# Nanobody variants against an SRPBCC domain-containing protein

The target is an SRPBCC domain-containing protein: MKSQNYSTTFIVDETPEEAFAAINNVRDWWSGNIEGSTNKLGDEWTYRYKDIHYSKQKITEFIPGKKVVWLVLDSYLNFIEDKTEWNGTKITFEIGKKGDKTEVRFDHLGLTPEVECYDACSNAWGGYVNNSLRNLITKGKGRPNRKEQVATKKKTVKAKPIGKKNRKK

The starting nanobody, numbered sequentially rather than by an antibody scheme: QLQLVESGGGLVQAGGSLRLSCTASGSAFIMGWFRQGPGKEREFVASIRVAVGNEYYVDSVKGRFTISRDNAKNTLYLQMNSLKSEDTAVYYCAAITFQHNEPSWHWGKGTRVTVSS

A model of the two together, with the target as the first chain:
């Protein structure tokens, strides 16, 4: 791992074609709060999680049963100083055979230990990829973000305080 | 559930100093300070990556404010020097952690800093 980009790999008994289909069914493993098509070359789609995280991805490589690449066109991470640090990074899925099993490798090119969100973002990817996506492939059911958020007060760069009994203003 | 308890706010003359503290009840990936001035939106002030200690600042406070953390006490500090009237705000401690796969903001109640000229 030369660049130290975030990377994770898992192995499943299912076929490369089954893994490929699950990867592109993004709503079933990452989030139900996705707008746009996620299943062919050139598709542009958005992910939104509350007022904390927004990203817009374009599928720039799409090789059935083998590879998908998402280019991050735009992003906003409200919990860090450089709120657009995902811009221009690439999220990649590579599928191959390992013996008679299927290996899935996930990389986020540009997500390196030097960037502000690395610890938080790599932890999130661990949950989504190694748990949610893997389960979607192996068991037919992932654990995506389920709930569309209720609109909060108009704040362009602020995070809304998350529920606390002791919160005061 | 992560709890954040702030202290150290008060009234200070321009050019003076204050030190804010925030004690956390648990672990976080990023901790930081935000502020909301009168009639303004809440804005980022400073943050620190808990694991590696890298610090980040909004330009308007660079060289005047220092964020730091006492790992043993799980306490975040903001040392504010050379205070200006523009620094008047309610200062909020903030932390990012995860429940399941989702990032979760945690906020303190805020502590008021008033800088008089």
């Amino acid at each position: 791992m030369k660049s130290q980009n975030y990377s994770t790999t898992f192995i499943v008994d299912e076929t490369p074609e089954e893994a490929f289909a699950a990867i592109n069914n993004v709503r079933d493993w990452w989030s139900g709060n996705i707008e746009g098509s996620t299943n062919k070359l050139g598709d542009e789609w958005t992910y939104r999680y509350k007022d904390i995280h927004y990203s817009k991805q374009k599928i720039t490589e799409f090789i059935p049963g083998k590879k998908v690449v998402w280019l991050v066109l735009d992003s906003y991470l409200n919990f860090i100083e450089d709120k657009t640090e995902w811009n221009g990074t690439k999220i990649t899925f590579e599928i191959g055979k390992k013996g008679d099993k299927t290996e899935v490798r996930f990389d986020h090119l540009g997500l390196t230990p030097e960037v502000e969100c690395y610890d938080a973002c790599s932890n999130a990817w661990g949950g989504y990829v190694n748990n949610s996506l893997r389960n979607l492939i192996t068991k037919g059911k992932g654990r995506p973000n389920r709930k569309e958020q209720v609109a909060t007060k108009k704040k362009t760069v602020k995070a809304k305080p998350i529920g606390k009994k002791n919160r005061k203003k | 559930q992560l709890q954040l308890v702030e202290s150290g706010g008060g009234l200070v003359q321009a050019g003076g100093s204050l030190r804010l503290s925030c004690t956390a009840s648990g672990s976080a990936f990023i901790m930081g300070w935000f502020r909301q001035g009168p009639g303004k939106e809440r804005e980022f002030v400073a943050s620190i990556r808990v694991a590696v200690g890298n610090e980040y600042y909004v330009d308007s406070v660079k060289g005047r404010f220092t964020i730091s953390r006492d790992n043993a006490k799980n306490t975040l500090y903001l040392q504010m020097n050379s205070l200006k009237s523009e620094d008047t705000a309610v200062y909020y401690c903030a932390a990012i952690t995860f429940q399941h796969n989702e990032p979760s903001w945690h906020w303190g109640k805020g502590t008021r800093v008033t800088v008089s000229s």

Every structure and outcome here is a computed prediction, with no laboratory measurement behind it.

## Round 1: F29L, S47T, R49K and H100Y

As a result of F29L, S47T, R49K and H100Y, predicted affinity drops sharply. In the incumbent, here the starting design, F29 rests against target helix residues D119, A120 and N123, and S47 hydrogen-bonds to target E116. Binder R49 forms a salt bridge with target D119, lies against E116 and hydrogen-bonds to the loop backbone at P113 and V115. Binder H100 only grazes target R143. The variant has no reliable pose, so no single edit can be blamed.

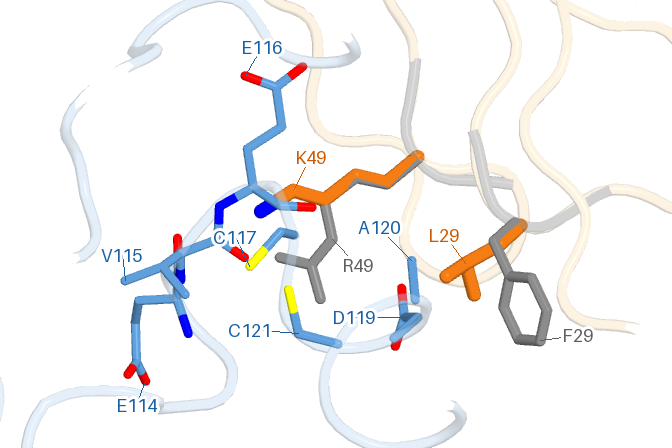
R49K and F29L overlaid on the incumbent's pose near target E116, D119 and A120, with old side chains gray, new ones orange and target residues blue. Throughout, dashed lines are the polar contacts of just the one model drawn; the text counts only contacts that most of the models share.

## Round 2: F29H, R49K, N101T and W105F

The variant with F29H, R49K, N101T and W105F looks like a far worse binder than the incumbent in the prediction. Besides F29 and R49, it replaces N101, which lies against target G127 and Y128 and bonds to Y128 through its backbone, and W105, which covers target I52 and F79. The complex is too uncertain to show what the replacements do.

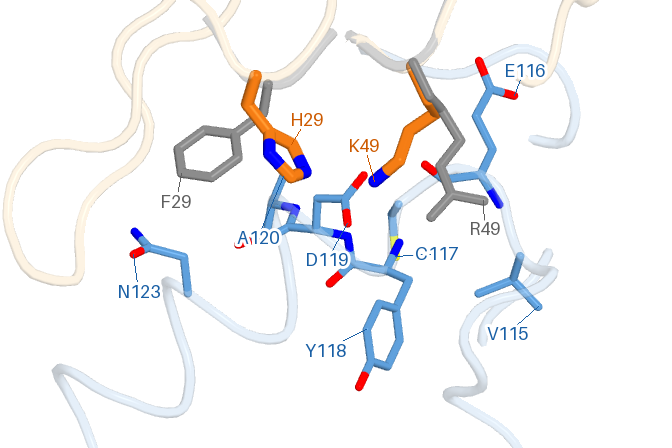
R49K and F29H overlaid on the incumbent's pose, beside target E116, D119 and N123.

## Round 3: F29L and R49K

With only F29L and R49K, modelled engagement with the target likely fades steeply. No dependable pose emerges, and this pair is enough for a large loss without the other edits of round 1. Leucine lacks the flat ring that meets the target helix, while lysine keeps arginine's charge but not its broad array of hydrogen-bond donors. Either difference could matter.

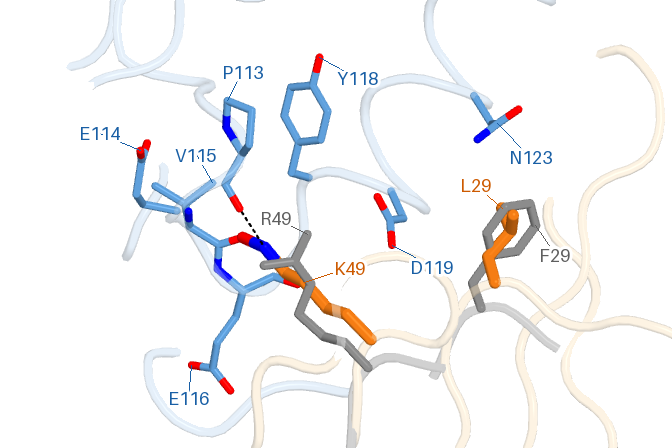
R49K and F29L with target P113, V115, E116, D119 and N123.

## Round 4: I30L and A51G

The I30L and A51G variant is expected to bind more weakly than the incumbent. Binder I30 sits against target loop residues F79 and E116, whereas A51 hardly reaches target D119. Moving the branch point at position 30 may spoil the fit, or glycine may loosen the binder's backbone, but the variant's placement is too unsure to tell.

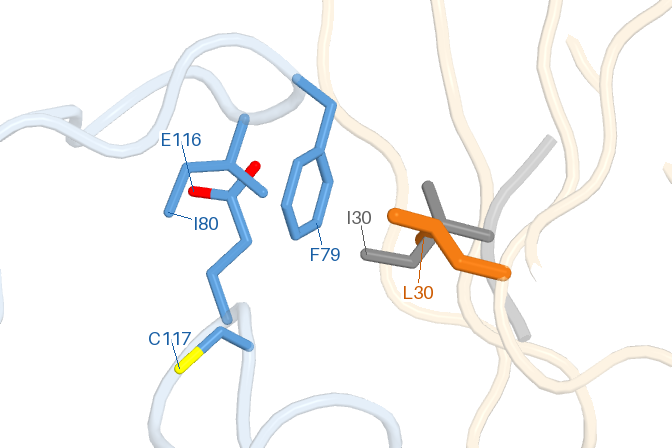
I30L beside target F79, I80, E116 and C117.

## Round 5: I96W and E102Y

As a result of I96W and E102Y, computed affinity decreases. Binder I96 makes a nonpolar contact with target F79, and E102 lies against target Y49 and N145. Both edits bring in bulky rings, so crowding is plausible, though there is no trustworthy pose to confirm it.

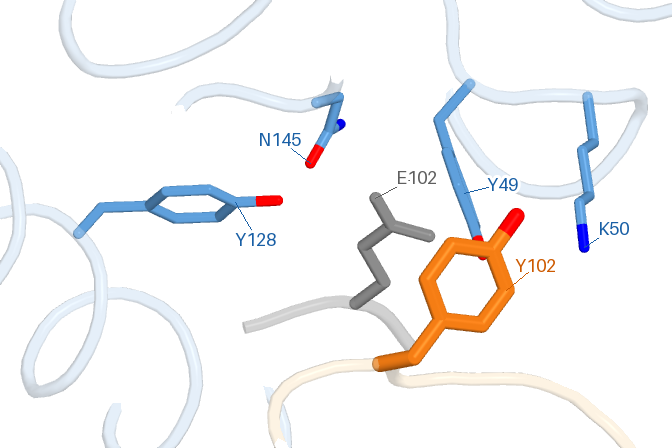
E102Y overlaid on the incumbent's pose near target Y49, Y128 and N145.

## Round 6: Y56T

In the prediction, the Y56T variant looks like a worse binder than the incumbent. The tyrosine spans target E81 and E116, which belong to separate loops. Threonine is probably too short to cover that surface, although the variant cannot be placed with confidence. The starting design remains the incumbent.

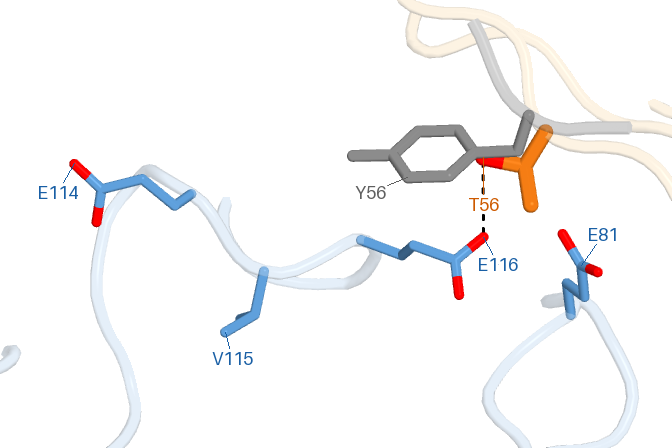
Y56T with target E81, E114, V115 and E116.

## Round 7: W105Q

The W105Q variant's predicted engagement with the target likely intensifies, and by a wide margin. Tryptophan lies against target I52 and F79. Glutamine keeps the I52 contact, gives up F79 and adds a hydrogen bond to target N78. This suggests that the site suits a slimmer side chain with an amide tip better than a large ring. W105Q is carried forward.

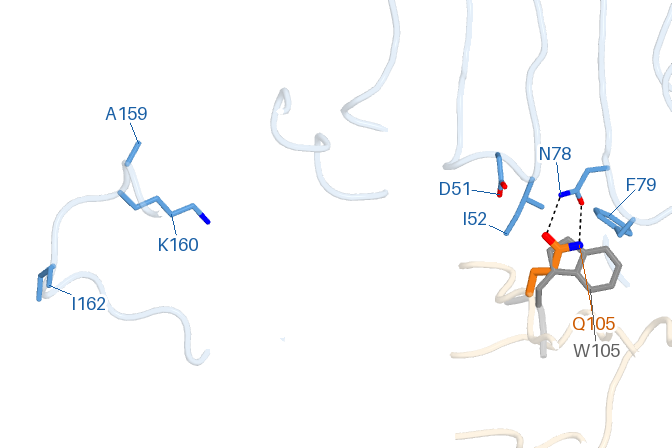
W105Q among target D51, I52, N78 and F79.

## Round 8: F98S and N101W

The F98S and N101W variant is expected to show stronger binding than the incumbent. Binder position 98 trades a nonpolar contact with target A124 for a serine hydrogen bond to target N123. Binder W101 loses the asparagine's hydrogen bonds to target Y128 and R143 but spreads across target A124, G127, Y128, N131, S132 and R143.

The neighbors shift too. Binder E102 exchanges its hydrogen bond to target Y49 for bonds to target Y47, Y128 and N145, and binder P103 leaves target Y49. The gain could come from either edit, directly or through this rearrangement. Both are carried forward.

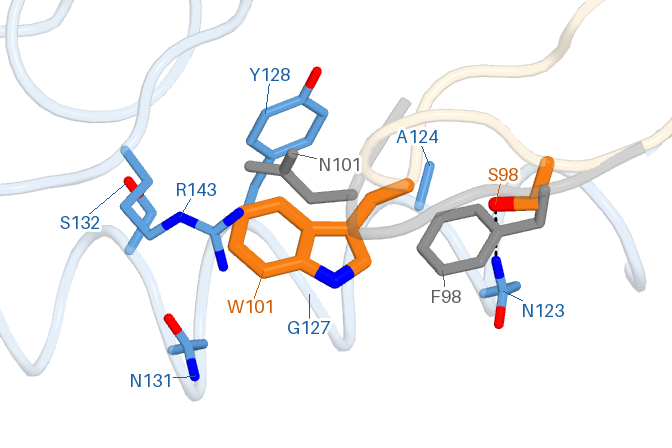
N101W and F98S with target N123, A124, G127, Y128 and R143.

## Round 9: F29V, S47Y, Y56R and E102D

With F29V, S47Y, Y56R and E102D, predicted affinity decreases. Binder V29 still reaches target D119 but loses A120 and N123. The binder's new Y47 keeps the hydrogen bond to target E116 and leans on E81 and E116, while R56 swaps the tyrosine's packing for a salt bridge with E116. The shorter D102 bonds to target Y128 and N145 but no longer to target Y47.

Elsewhere, binder F34 and H100 gain contacts, while I30, F44 and R49 lose their packing against target F79, I80 and E116, respectively. The losses seem to outweigh the gains, though no edit is isolated.

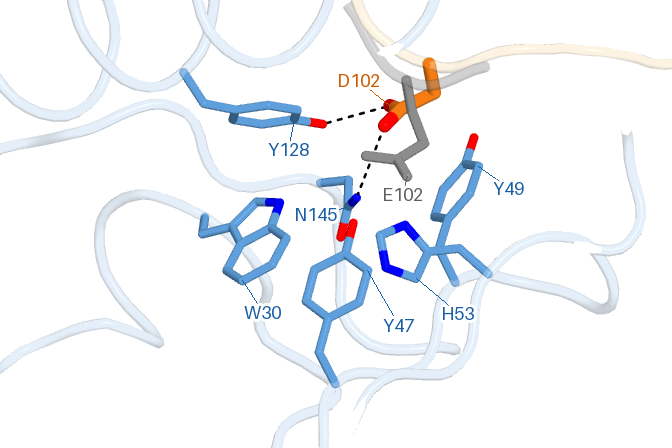
E102D among target Y47, Y49, Y128 and N145.

## Round 10: H100D and P103W

The H100D and P103W variant is modelled as a far worse binder than the incumbent. Binder H100 only brushes target Y128 and R143, and P103 rests on target F79. One edit adds a negative charge, and the other replaces a small, rigid residue with a very large one. Without a credible pose, the contacts do not explain the loss.

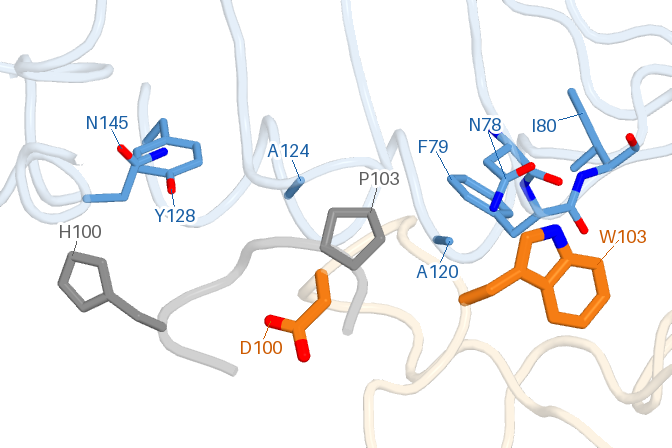
P103W and H100D overlaid on the incumbent's pose near target F79, A120, A124 and Y128.

## Round 11: F29D

The F29D variant's computed engagement with the target likely fades a great deal. Aspartate still touches target D119 and A120 but loses N123. Binder E102 also loses its hydrogen bond to target Y128, and P103 moves from target F79 to A124. Reduced cover of the helix, together with a negative charge beside target D119, probably accounts for the drop.

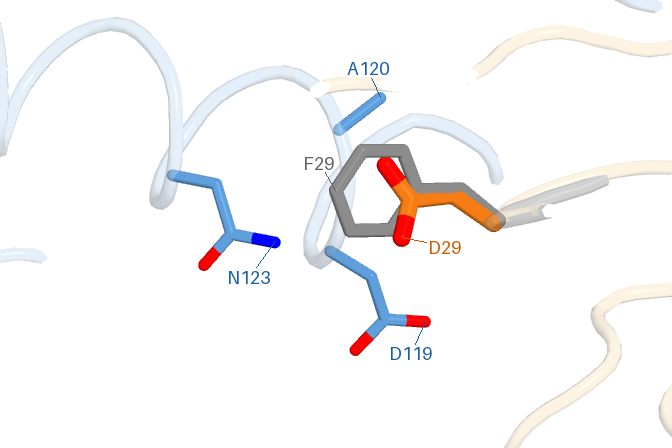
F29D beside target D119, A120 and N123.

## Round 12: F29M and R49L

The F29M and R49L variant is predicted to show much weaker binding than the incumbent. Methionine keeps target D119 and A120 but, like valine and aspartate, misses N123. Leucine still lies against target E116, yet it cannot make arginine's salt bridge to D119 or its bonds to the P113 and V115 backbone. Binder I30 also slips off target E116. The missing polar network is a likely cause, though F29M may contribute.

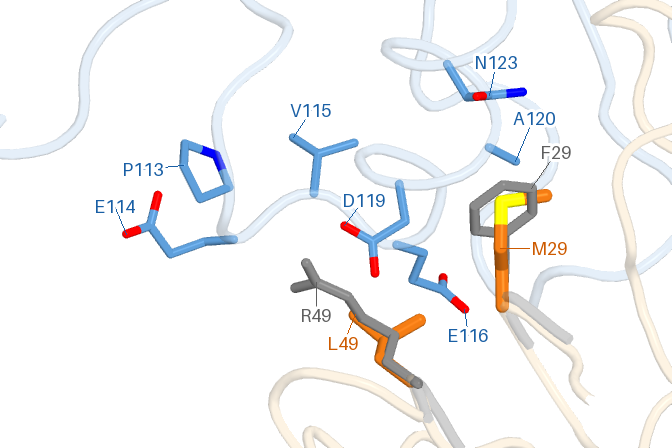
R49L and F29M with target P113, V115, E116, D119 and N123.

## Round 13: P103W

As a result of P103W alone, modelled affinity falls sharply. The incumbent's proline touches target F79, while the tryptophan variant finds no convincing pose. H100D is therefore not needed for a loss like that of round 10. The binder loop, with its present sequence, seems unable to accommodate the larger residue.

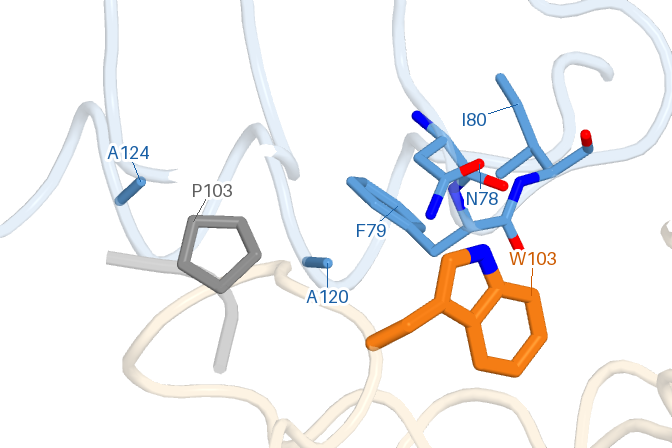
P103W overlaid on the incumbent's pose near target N78, F79, A120 and A124.

## Round 14: R49S and P103V

The R49S and P103V variant looks, by prediction, like a far worse binder than the incumbent. Binder S49 makes no lasting contact, so arginine's links to target P113, V115, E116 and D119 all disappear. Binder V103 keeps target F79 and adds I52. The contacts point to R49S as the costlier edit, although it is not tested alone.

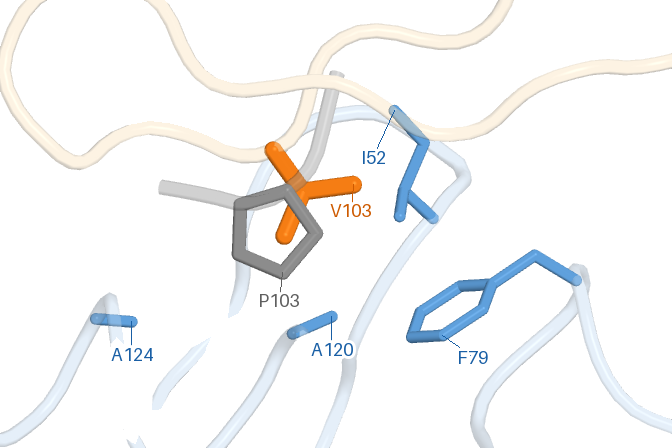
P103V with target I52, F79, A120 and A124.

## Round 15: I30V

The I30V variant's predicted engagement with the target likely fades. Valine is just one carbon smaller than isoleucine, yet firm packing against target F79 and E116 dwindles to a glancing touch. A new contact between binder E102 and target Y128 does not compensate. The position appears to need isoleucine's full reach.

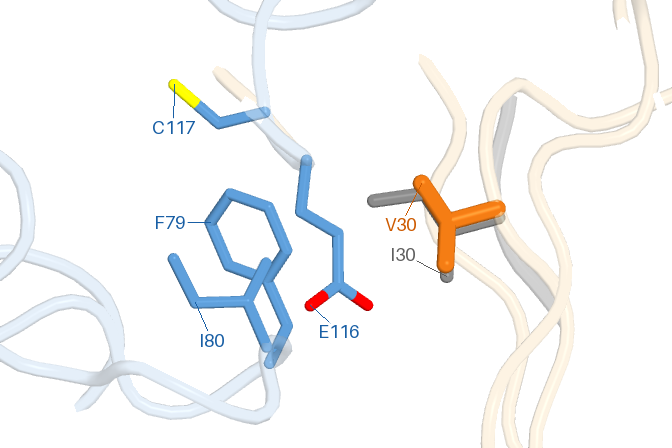
I30V beside target F79, I80, E116 and C117.

## Round 16: F29V, A51N, E102Y and P103W

The variant with F29V, A51N, E102Y and P103W is expected to bind far more weakly than the incumbent. It removes the F29 ring from the target helix and the E102 carboxylate that bonds to target Y47, Y128 and N145. Binder A51 has only a marginal contact with target D119 to lose. The new pose is unresolved, and P103W, already very costly alone in this background, could be enough to explain the result.

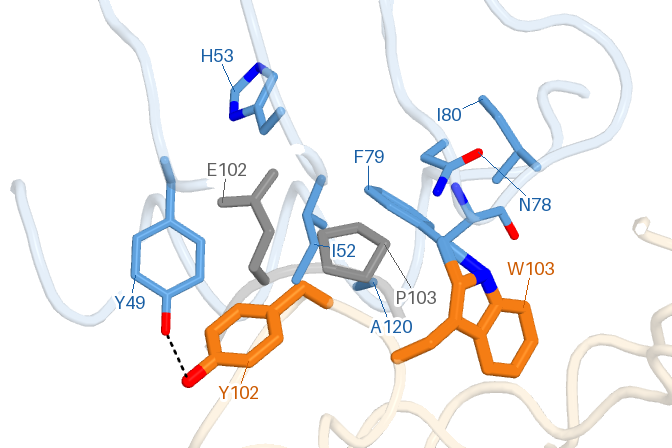
E102Y and P103W with target Y49, I52, H53, F79 and A120.

## Round 17: E55T, H100D, W101N and P103W

As a result of E55T, H100D, W101N and P103W, predicted affinity increases. Where proline touches only target F79, W103 settles into a largely nonpolar pocket formed by target I52, H53, L77, F79, A120, C121 and A124, and hydrogen-bonds to the A120 backbone. Binder position 101 returns to asparagine and shrinks its footprint to target G127 and Y128. Binder D100 skims target Y128, and position 55 has no stable contact before or after. Binder E102 gains packing against target Y128 and loses its hydrogen bond to N145.

This variant differs from that of round 10 only by E55T and W101N. Every earlier W103 variant also carries W101, so a reasonable inference is that the two tryptophans are incompatible in this loop and that a smaller residue at 101 lets W103 seat. A role for E55T is not excluded. All four edits are carried forward.

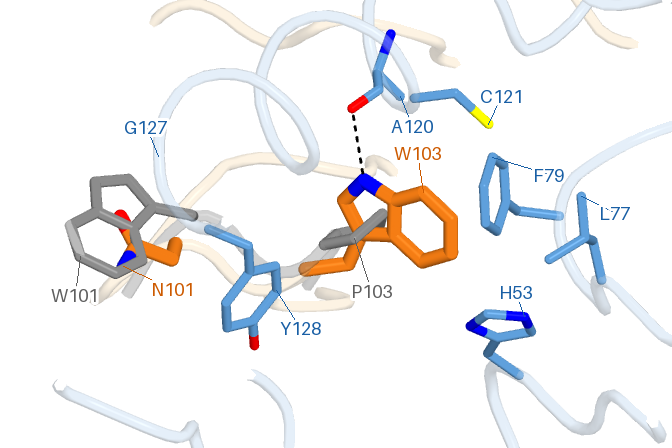
P103W and W101N among target H53, L77, F79, A120, C121, G127 and Y128.

## Round 18: N101P

The N101P variant is predicted to be neither a better nor a worse binder than the incumbent. Proline lies against target G127 and Y128 just as asparagine does, which suggests that compact size matters more than the amide in this background. The incumbent keeps N101.

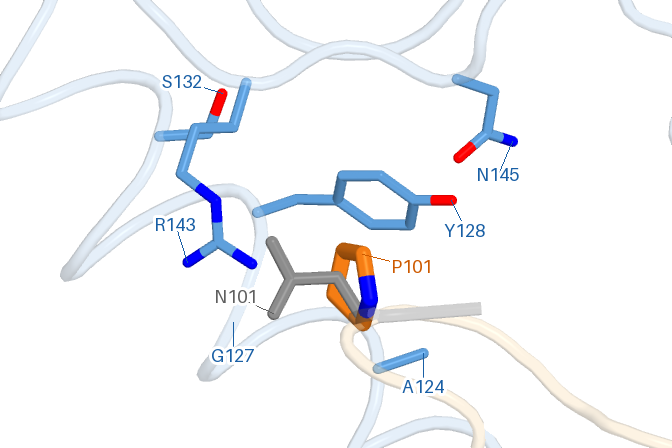
N101P near target A124, G127, Y128 and S132.

## The final design

The best design overall comes from round 17 and is predicted to bind far better than the start, with a confidently modelled interface. It differs from the start by E55T, F98S, H100D, P103W and W105Q.

Final sequence: QLQLVESGGGLVQAGGSLRLSCTASGSAFIMGWFRQGPGKEREFVASIRVAVGNTYYVDSVKGRFTISRDNAKNTLYLQMNSLKSEDTAVYYCAAITSQDNEWSQHWGKGTRVTVSS

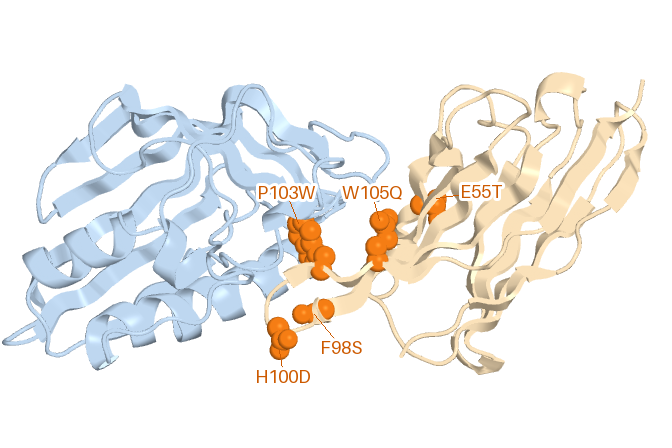
The whole final complex, with the target pale blue, the binder pale orange and side chains that differ from the start as orange spheres.

## What this target wants from a binder

Around target E116 and D119, the predictions favor arginine at binder position 49, where it combines a salt bridge with hydrogen bonding to the target backbone. They also favor phenylalanine at 29 against the helix, isoleucine at 30 against target F79 and E116, and tyrosine at 56 across target E81 and E116. Single edits support positions 29, 30 and 56. Every R49 replacement fares far worse, but always alongside other edits. Binder S47 adds a hydrogen bond, and F44 and I96 add packing on the target loop from F79 to E81, though none is tested alone.

In the binder's long loop, the predictions favor glutamine at 105 to pair with target N78, the clearest single gain. They favor tryptophan at 103 in the pocket between target F79 and A120, accompanied by a compact residue at 101, either asparagine or proline. Serine at 98 and glutamate at 102 supply hydrogen bonds to target N123 and to target Y47 and Y128, respectively, although their individual worth is not isolated.

The predictions argue against an acidic residue at binder position 29, shorter side chains at 30 or 56, replacing R49, and placing tryptophans at both 101 and 103. A bulky edit is best judged together with its neighbors, since the same W103 appears in both the best design and several that fare far worse.